User: The target's only histidine sits on a helix, facing an aspartate of a 66-residue minibinder. The target is a DUF1659 domain-containing protein from Negativicutes.

Target sequence: MKNFYSEINKVTLTFSDIATNKDGMEYIKIYFERPSKNGFDFLESTLPSLNLKSSFGFNQEELQKLLHYASINSFLIWEIARENEQAVK

Starting binder: SEEKIRELITAINILRIILAIFKAIHEALKNDGDADEDDVEDAGLLVNATTLQIQHLQRKLAKELQ

Modelled complex:
Amino acid sequence: MKNFYSEINKVTLTFSDIATNKDGMEYIKIYFERPSKNGFDFLESTLPSLNLKSSFGFNQEELQKLLHYASINSFLIWEIARENEQAVK
Amino acid sequence: SEEKIRELITAINILRIILAIFKAIHEALKNDGDADEDDVEDAGLLVNATTLQIQHLQRKLAKELQ
Repeated sequence: MKNFYSEINKVTLTFSDIATNKDGMEYIKIYFERPSKNGFDFLESTLPSLNLKSSFGFNQEELQKLLHYASINSFLIWEIARENEQAVK
Repeated sequence: SEEKIRELITAINILRIILAIFKAIHEALKNDGDADEDDVEDAGLLVNATTLQIQHLQRKLAKELQ
């Protein structure tokens, strides 16, 4: 499920519910999306690692700025995700 | 609960102080002709993130007061 976090300059940031990888570590998938002429530019990464999973349309400077934005907002994204997880009962 | 309400009000008040500090830093950097552009941007990002955090807690407080 994608949860809305913010939109700045037509770039939308959404995030997944908390998941657990094969090593038992929790992570959140994050998605940046921006409309373009032929569809959408996108960037998929994860918290807390910020490893780039896939991207299309963003240049290298844009990718680094978006990941930096995610790092600054990581605390609140996690807090919302925890609250959403606990509300499902 | 009354304890949750007190915790939220306290957290919001602390964050308002922090927000005022980040706003002052951001304004000072914008007016400094020698400031590093990345530092100006970072201060703005911190203002934005703190604002979003306060808004989130305000929504939680409103739910507790219902």

How do they meet?

Advisor: The binder's second helix, where all these mutations lie, runs from target H68 past Y69, I72 and L76 to E83, and also touches Y5 on a target strand. Every structure and outcome here is a computer prediction, with nothing measured.

User: Binder D42 rests against target H68 and hydrogen-bonds to it. What does D42→A do?

Advisor: It is predicted to weaken binding greatly, and the binder has no reliable placement. Alanine's side chain cannot hydrogen-bond, so the mutation probably removes an anchor.

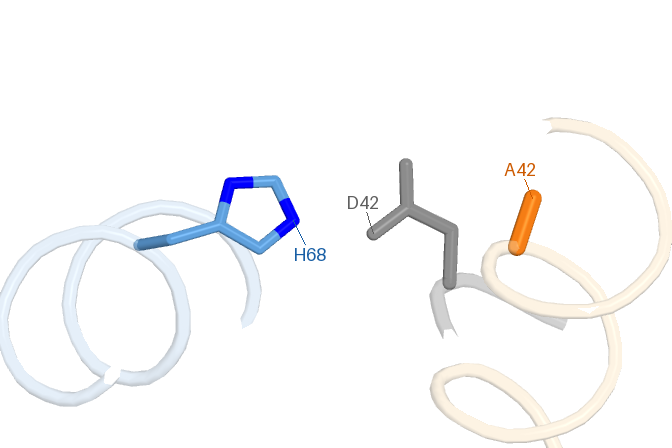
D42→A beside target H68, with the old side chain gray, the new one orange and target residues blue. In every panel, a dashed line is a polar contact in that particular model; the description keeps to bonds found in a majority of the models.

User: And D42→Q, at that same contact with H68?

Advisor: This variant ranks lower, so the starting design remains the reference. Glutamine still hydrogen-bonds to H68 but loses the packing. Aspartate's shorter reach or negative charge may suit the histidine better.

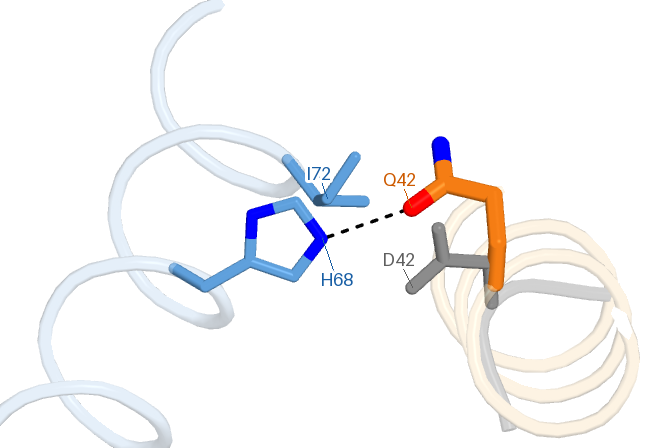
D42→Q with target H68 and I72.

User: Binder N48 only grazes target I8 and Y69. How does N48→H fare?

Advisor: It comes out ahead in the prediction and becomes the reference. Histidine lies against I8 and Y69 and hydrogen-bonds to Y69. Its compact polar ring seems to fit between strand and helix, though that need not make these contacts essential.

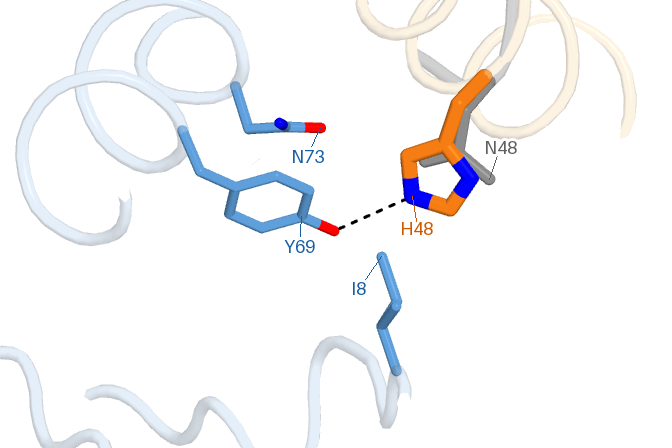
N48→H with target I8, Y69 and N73.

User: Binder L45 sits against target Y69 and I72. What about L45→V?

Advisor: The mutation is computed to be strongly unfavorable, and no convincing bound arrangement emerges. Valine is shorter and branches next to the backbone, so it may both fall short of this hydrophobic patch and suit the helix less well.

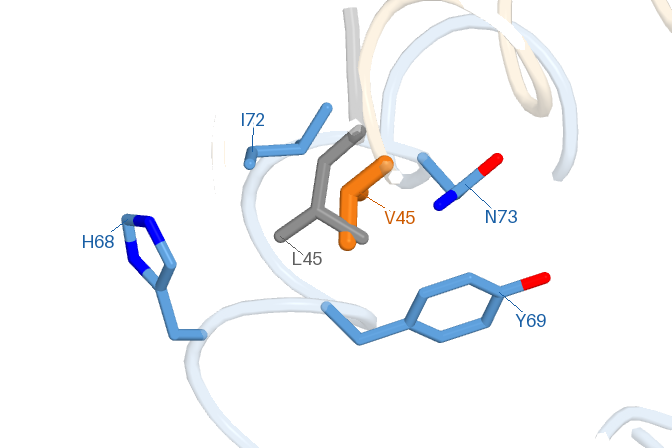
L45→V with target H68, Y69, I72 and N73.

User: Binder Q53 leans on target F75 and L76. What happens with Q53→H?

Advisor: It is predicted to strengthen binding, and H53 joins H48 in the reference. The ring keeps the contacts with F75 and L76 and adds a hydrogen bond to target E79. Histidine plausibly suits a spot where hydrophobic surface borders an acidic residue.

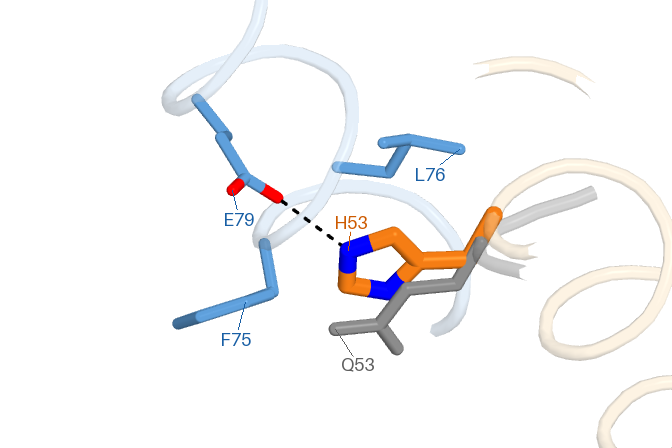
Q53→H with target F75, L76 and E79.

User: Binder D38 has no lasting contact with the target. Does D38→N matter?

Advisor: The ranking is essentially unchanged, so D38 stays. Asparagine also finds no steady partner, which suggests this charge matters little. Nearby, binder D42 picks up packing against target H68, without evident benefit.

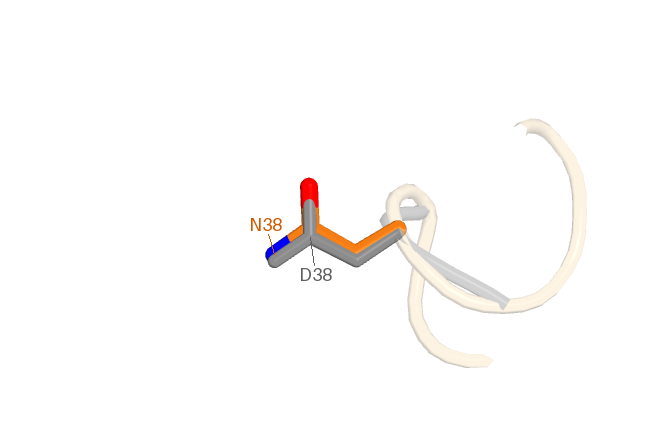
D38→N, with no target residue near enough to draw.

User: Binder H48 touches target I8 and Y69 and hydrogen-bonds to the latter. What does H48→Y give?

Advisor: It ranks far lower. The prediction cannot place the binder with confidence, so there are no new contacts to interpret. Tyrosine may be too long for the space.

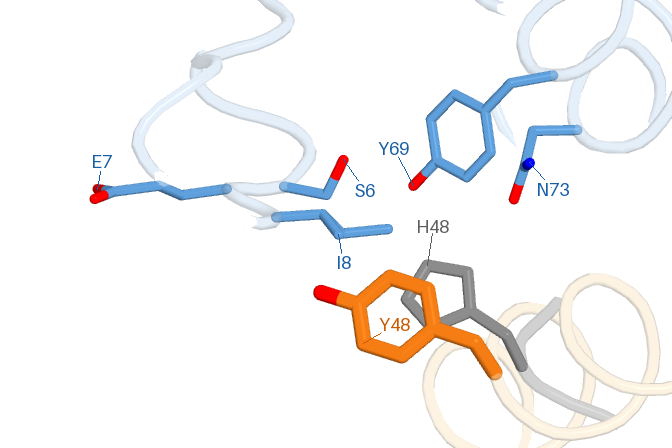
H48→Y with target S6, E7, I8, Y69 and N73.

User: In the current reference, binder L45 contacts target I72. How about L45→Y?

Advisor: That variant comes out far behind in the prediction. Tyrosine spreads over target H68, Y69 and I72, and binder E41 now meets target K65. The broader contact does not explain the loss; perhaps the ring disturbs how the helices sit together.

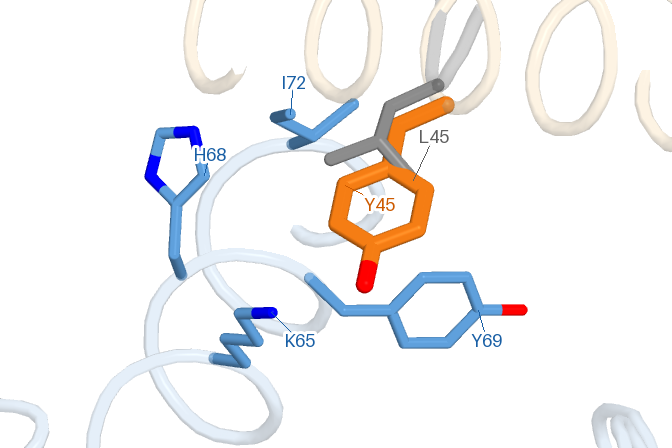
L45→Y with target K65, H68, Y69 and I72.

User: Back at the binder histidine that lies on I8 and Y69, what does H48→W do?

Advisor: It is predicted to weaken binding sharply. Tryptophan retains the packing and the hydrogen bond to Y69, so the contacts offer no explanation. Taken with tyrosine at this position, it suggests a size limit.

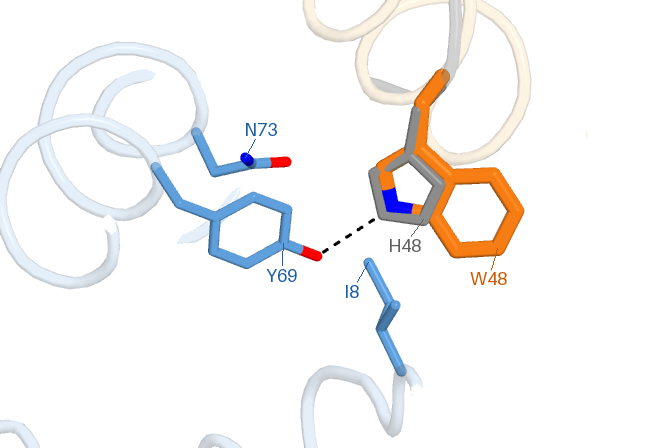
H48→W with target I8, Y69 and N73.

User: And L45→F, replacing the binder leucine that rests on I72?

Advisor: It is computed to be highly unfavorable. Phenylalanine contacts target Y69 and I72, while binder E41 gains packing and a salt bridge with target K65. Since it lacks tyrosine's hydroxyl, the rigid, bulky ring is the likelier problem in both variants.

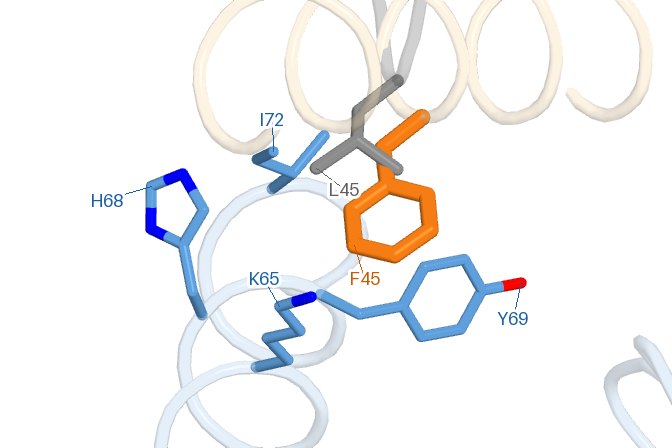
L45→F with target K65, H68, Y69 and I72.

User: H48→G removes the binder side chain that meets I8 and Y69. What follows?

Advisor: The variant ranks about level with the reference, which keeps H48. Glycine makes no steady contact with the target, so histidine's interactions appear dispensable here. The position seems to tolerate empty space much better than extra bulk.

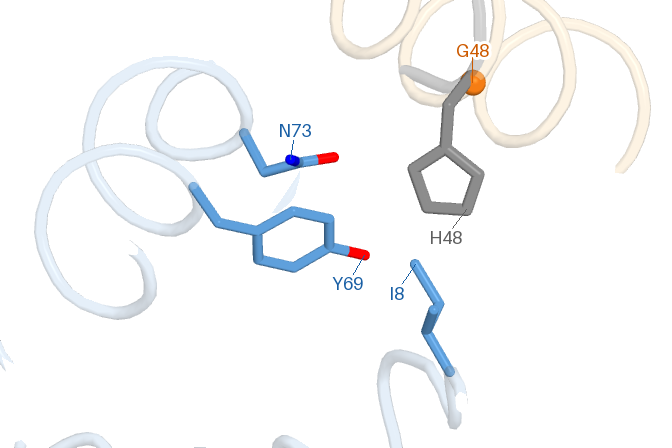
H48→G with target I8, Y69 and N73.

User: Binder E41 just brushes target K65. What is the effect of E41→L?

Advisor: Predicted binding hardly moves, and E41 stays. Leucine finds no consistent partner, probably because this position lies at the edge of the interface.

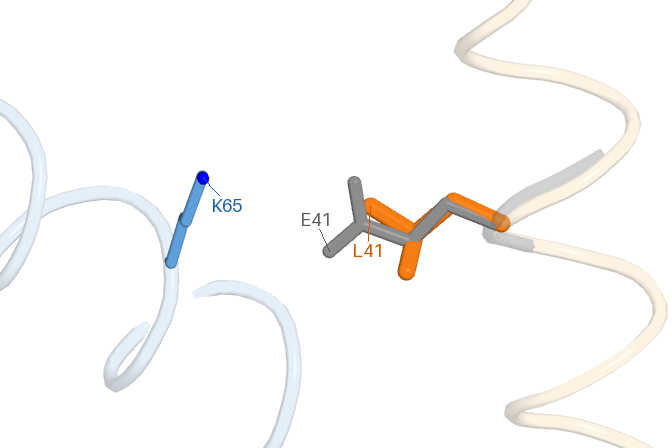
E41→L with target K65.

User: Binder H53 lies against target F75 and L76 and hydrogen-bonds to E79. How does H53→N compare?

Advisor: It comes out behind in the prediction. Asparagine keeps only the contact with L76. Although it can donate hydrogen bonds, it is probably too short to reach E79 or cover F75.

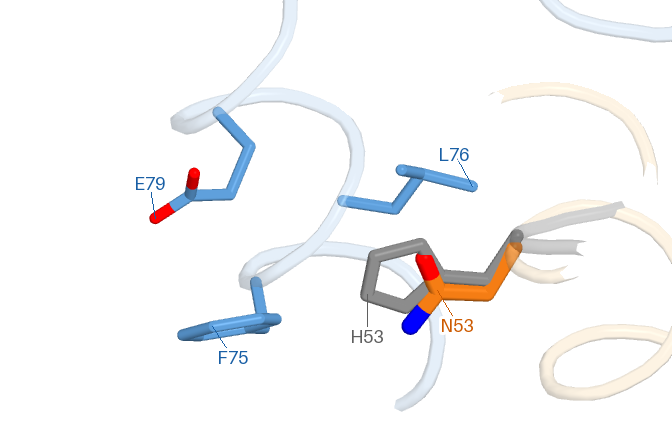
H53→N with target F75, L76 and E79.

User: Binder H56 touches target L76 and I80 and hydrogen-bonds to E83. What about H56→M?

Advisor: This ranks far lower, with no dependable model of the complex. Methionine offers hydrophobic surface but cannot donate a hydrogen bond to E83, so the loss of that bond, or of the ring's shape, may be responsible.

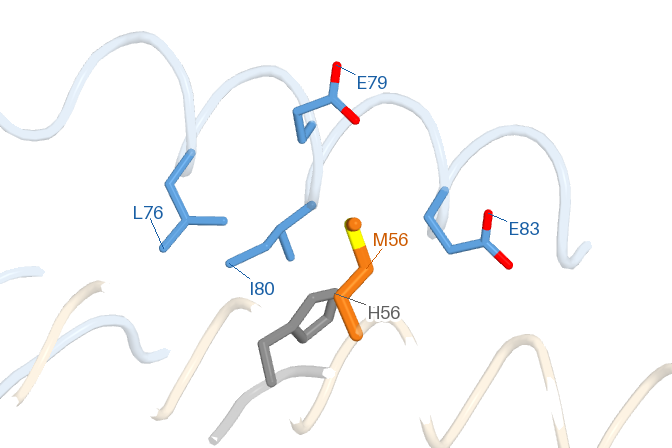
H56→M with target L76, E79, I80 and E83.

User: Binder A49 makes only glancing contact with target I72, N73 and L76. What does A49→V do?

Advisor: The mutation is computed to be favorable, and V49 enters the reference. Valine settles against those same residues. Its extra methyl groups probably fill a gap that alanine leaves, burying more hydrophobic surface.

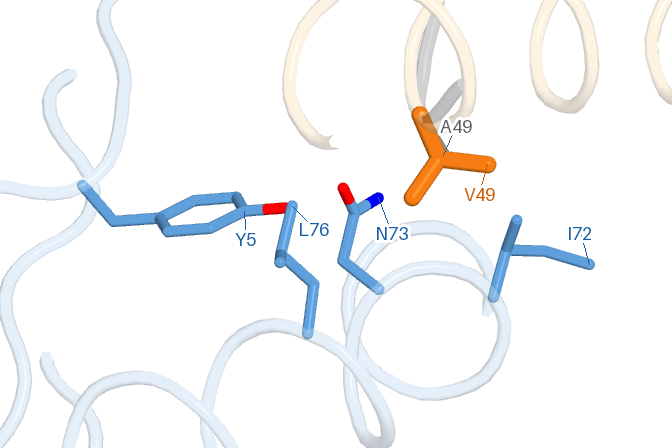
A49→V with target Y5, I72, N73 and L76.

User: Binder L52 rests on target Y5. How does L52→F turn out?

Advisor: It is predicted to weaken binding substantially. Phenylalanine still contacts Y5, so no lost partner accounts for the drop. The larger, flatter side chain may fit this space poorly.

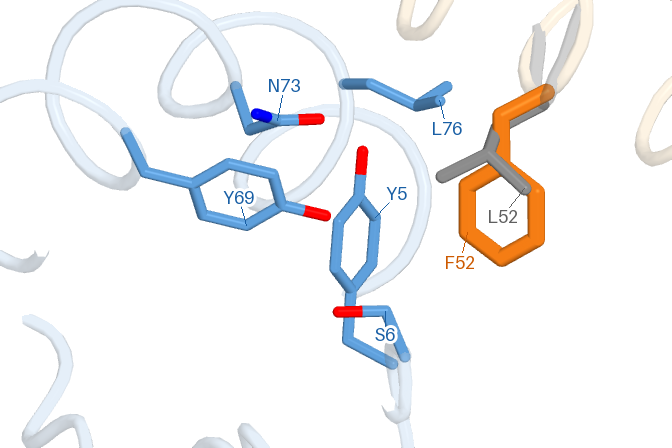
L52→F with target Y5, S6, Y69, N73 and L76.

User: With V49 present, binder L45 touches target Y69 and I72. What does L45→Y do in this setting?

Advisor: Again it ranks far lower. Tyrosine reaches H68, Y69 and I72 as before, so the neighboring valine apparently does nothing to accommodate a ring here.

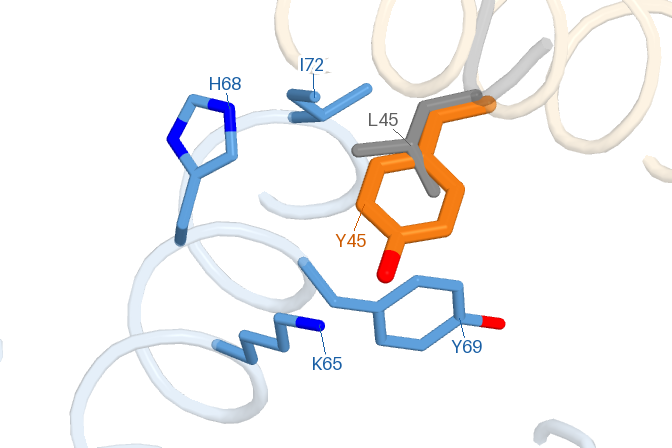
L45→Y with target K65, H68, Y69 and I72.

User: Binder H48 still lies on I8 and Y69, with its hydrogen bond to Y69. What about H48→N, restoring the starting residue?

Advisor: The prediction is roughly a tie, and H48 stays. Asparagine hydrogen-bonds to Y69 without the packing. Histidine's earlier advantage may depend on the surrounding sequence, which now includes H53 and V49.

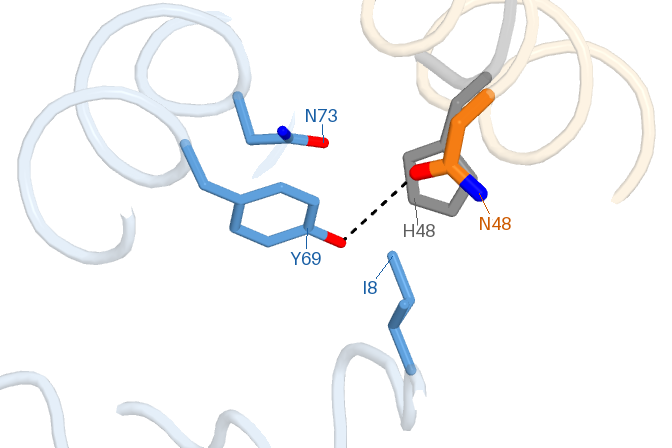
H48→N with target I8, Y69 and N73.

User: Which design is best overall?

Advisor: The one carrying N48→H, Q53→H and A49→V. It ranks far higher than the start, and its interface is predicted with confidence.

Final binder: SEEKIRELITAINILRIILAIFKAIHEALKNDGDADEDDVEDAGLLVHVTTLHIQHLQRKLAKELQ

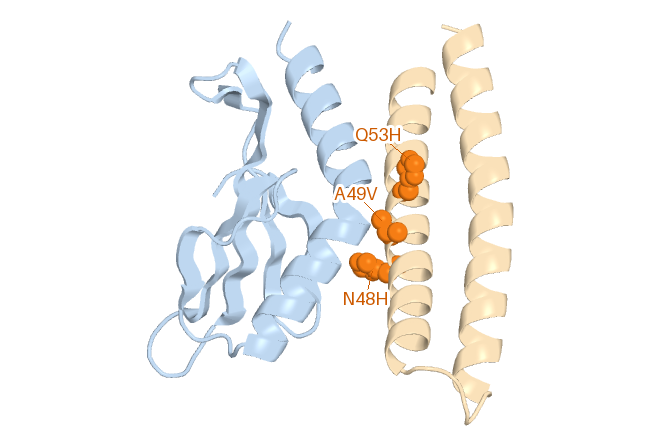
The final complex, with the target pale blue, the binder pale orange and the side chains that differ from the start as orange spheres.

User: What does this target want from a binder?

Advisor: The predictions favor a helix with a closely fitted aliphatic center and polar contacts on either side. In the center, binder L45 covers target Y69 and I72, V49 meets I72, N73 and L76, and L52 rests on Y5. On one side, binder D42 hydrogen-bonds to target H68. On the other, binder H53 and H56 lie on L76 and I80 while hydrogen-bonding to E79 and E83, respectively. Binder K60 adds a salt bridge to E83, though no variant tests it.

Position 48 accepts histidine or the smaller asparagine and glycine, and positions 38 and 41 seem indifferent to the mutations tried. The predictions argue against large aromatics at 45, 48 and 52, shorter side chains at 45 and 53, and giving up the aspartate at 42 or the histidine at 56.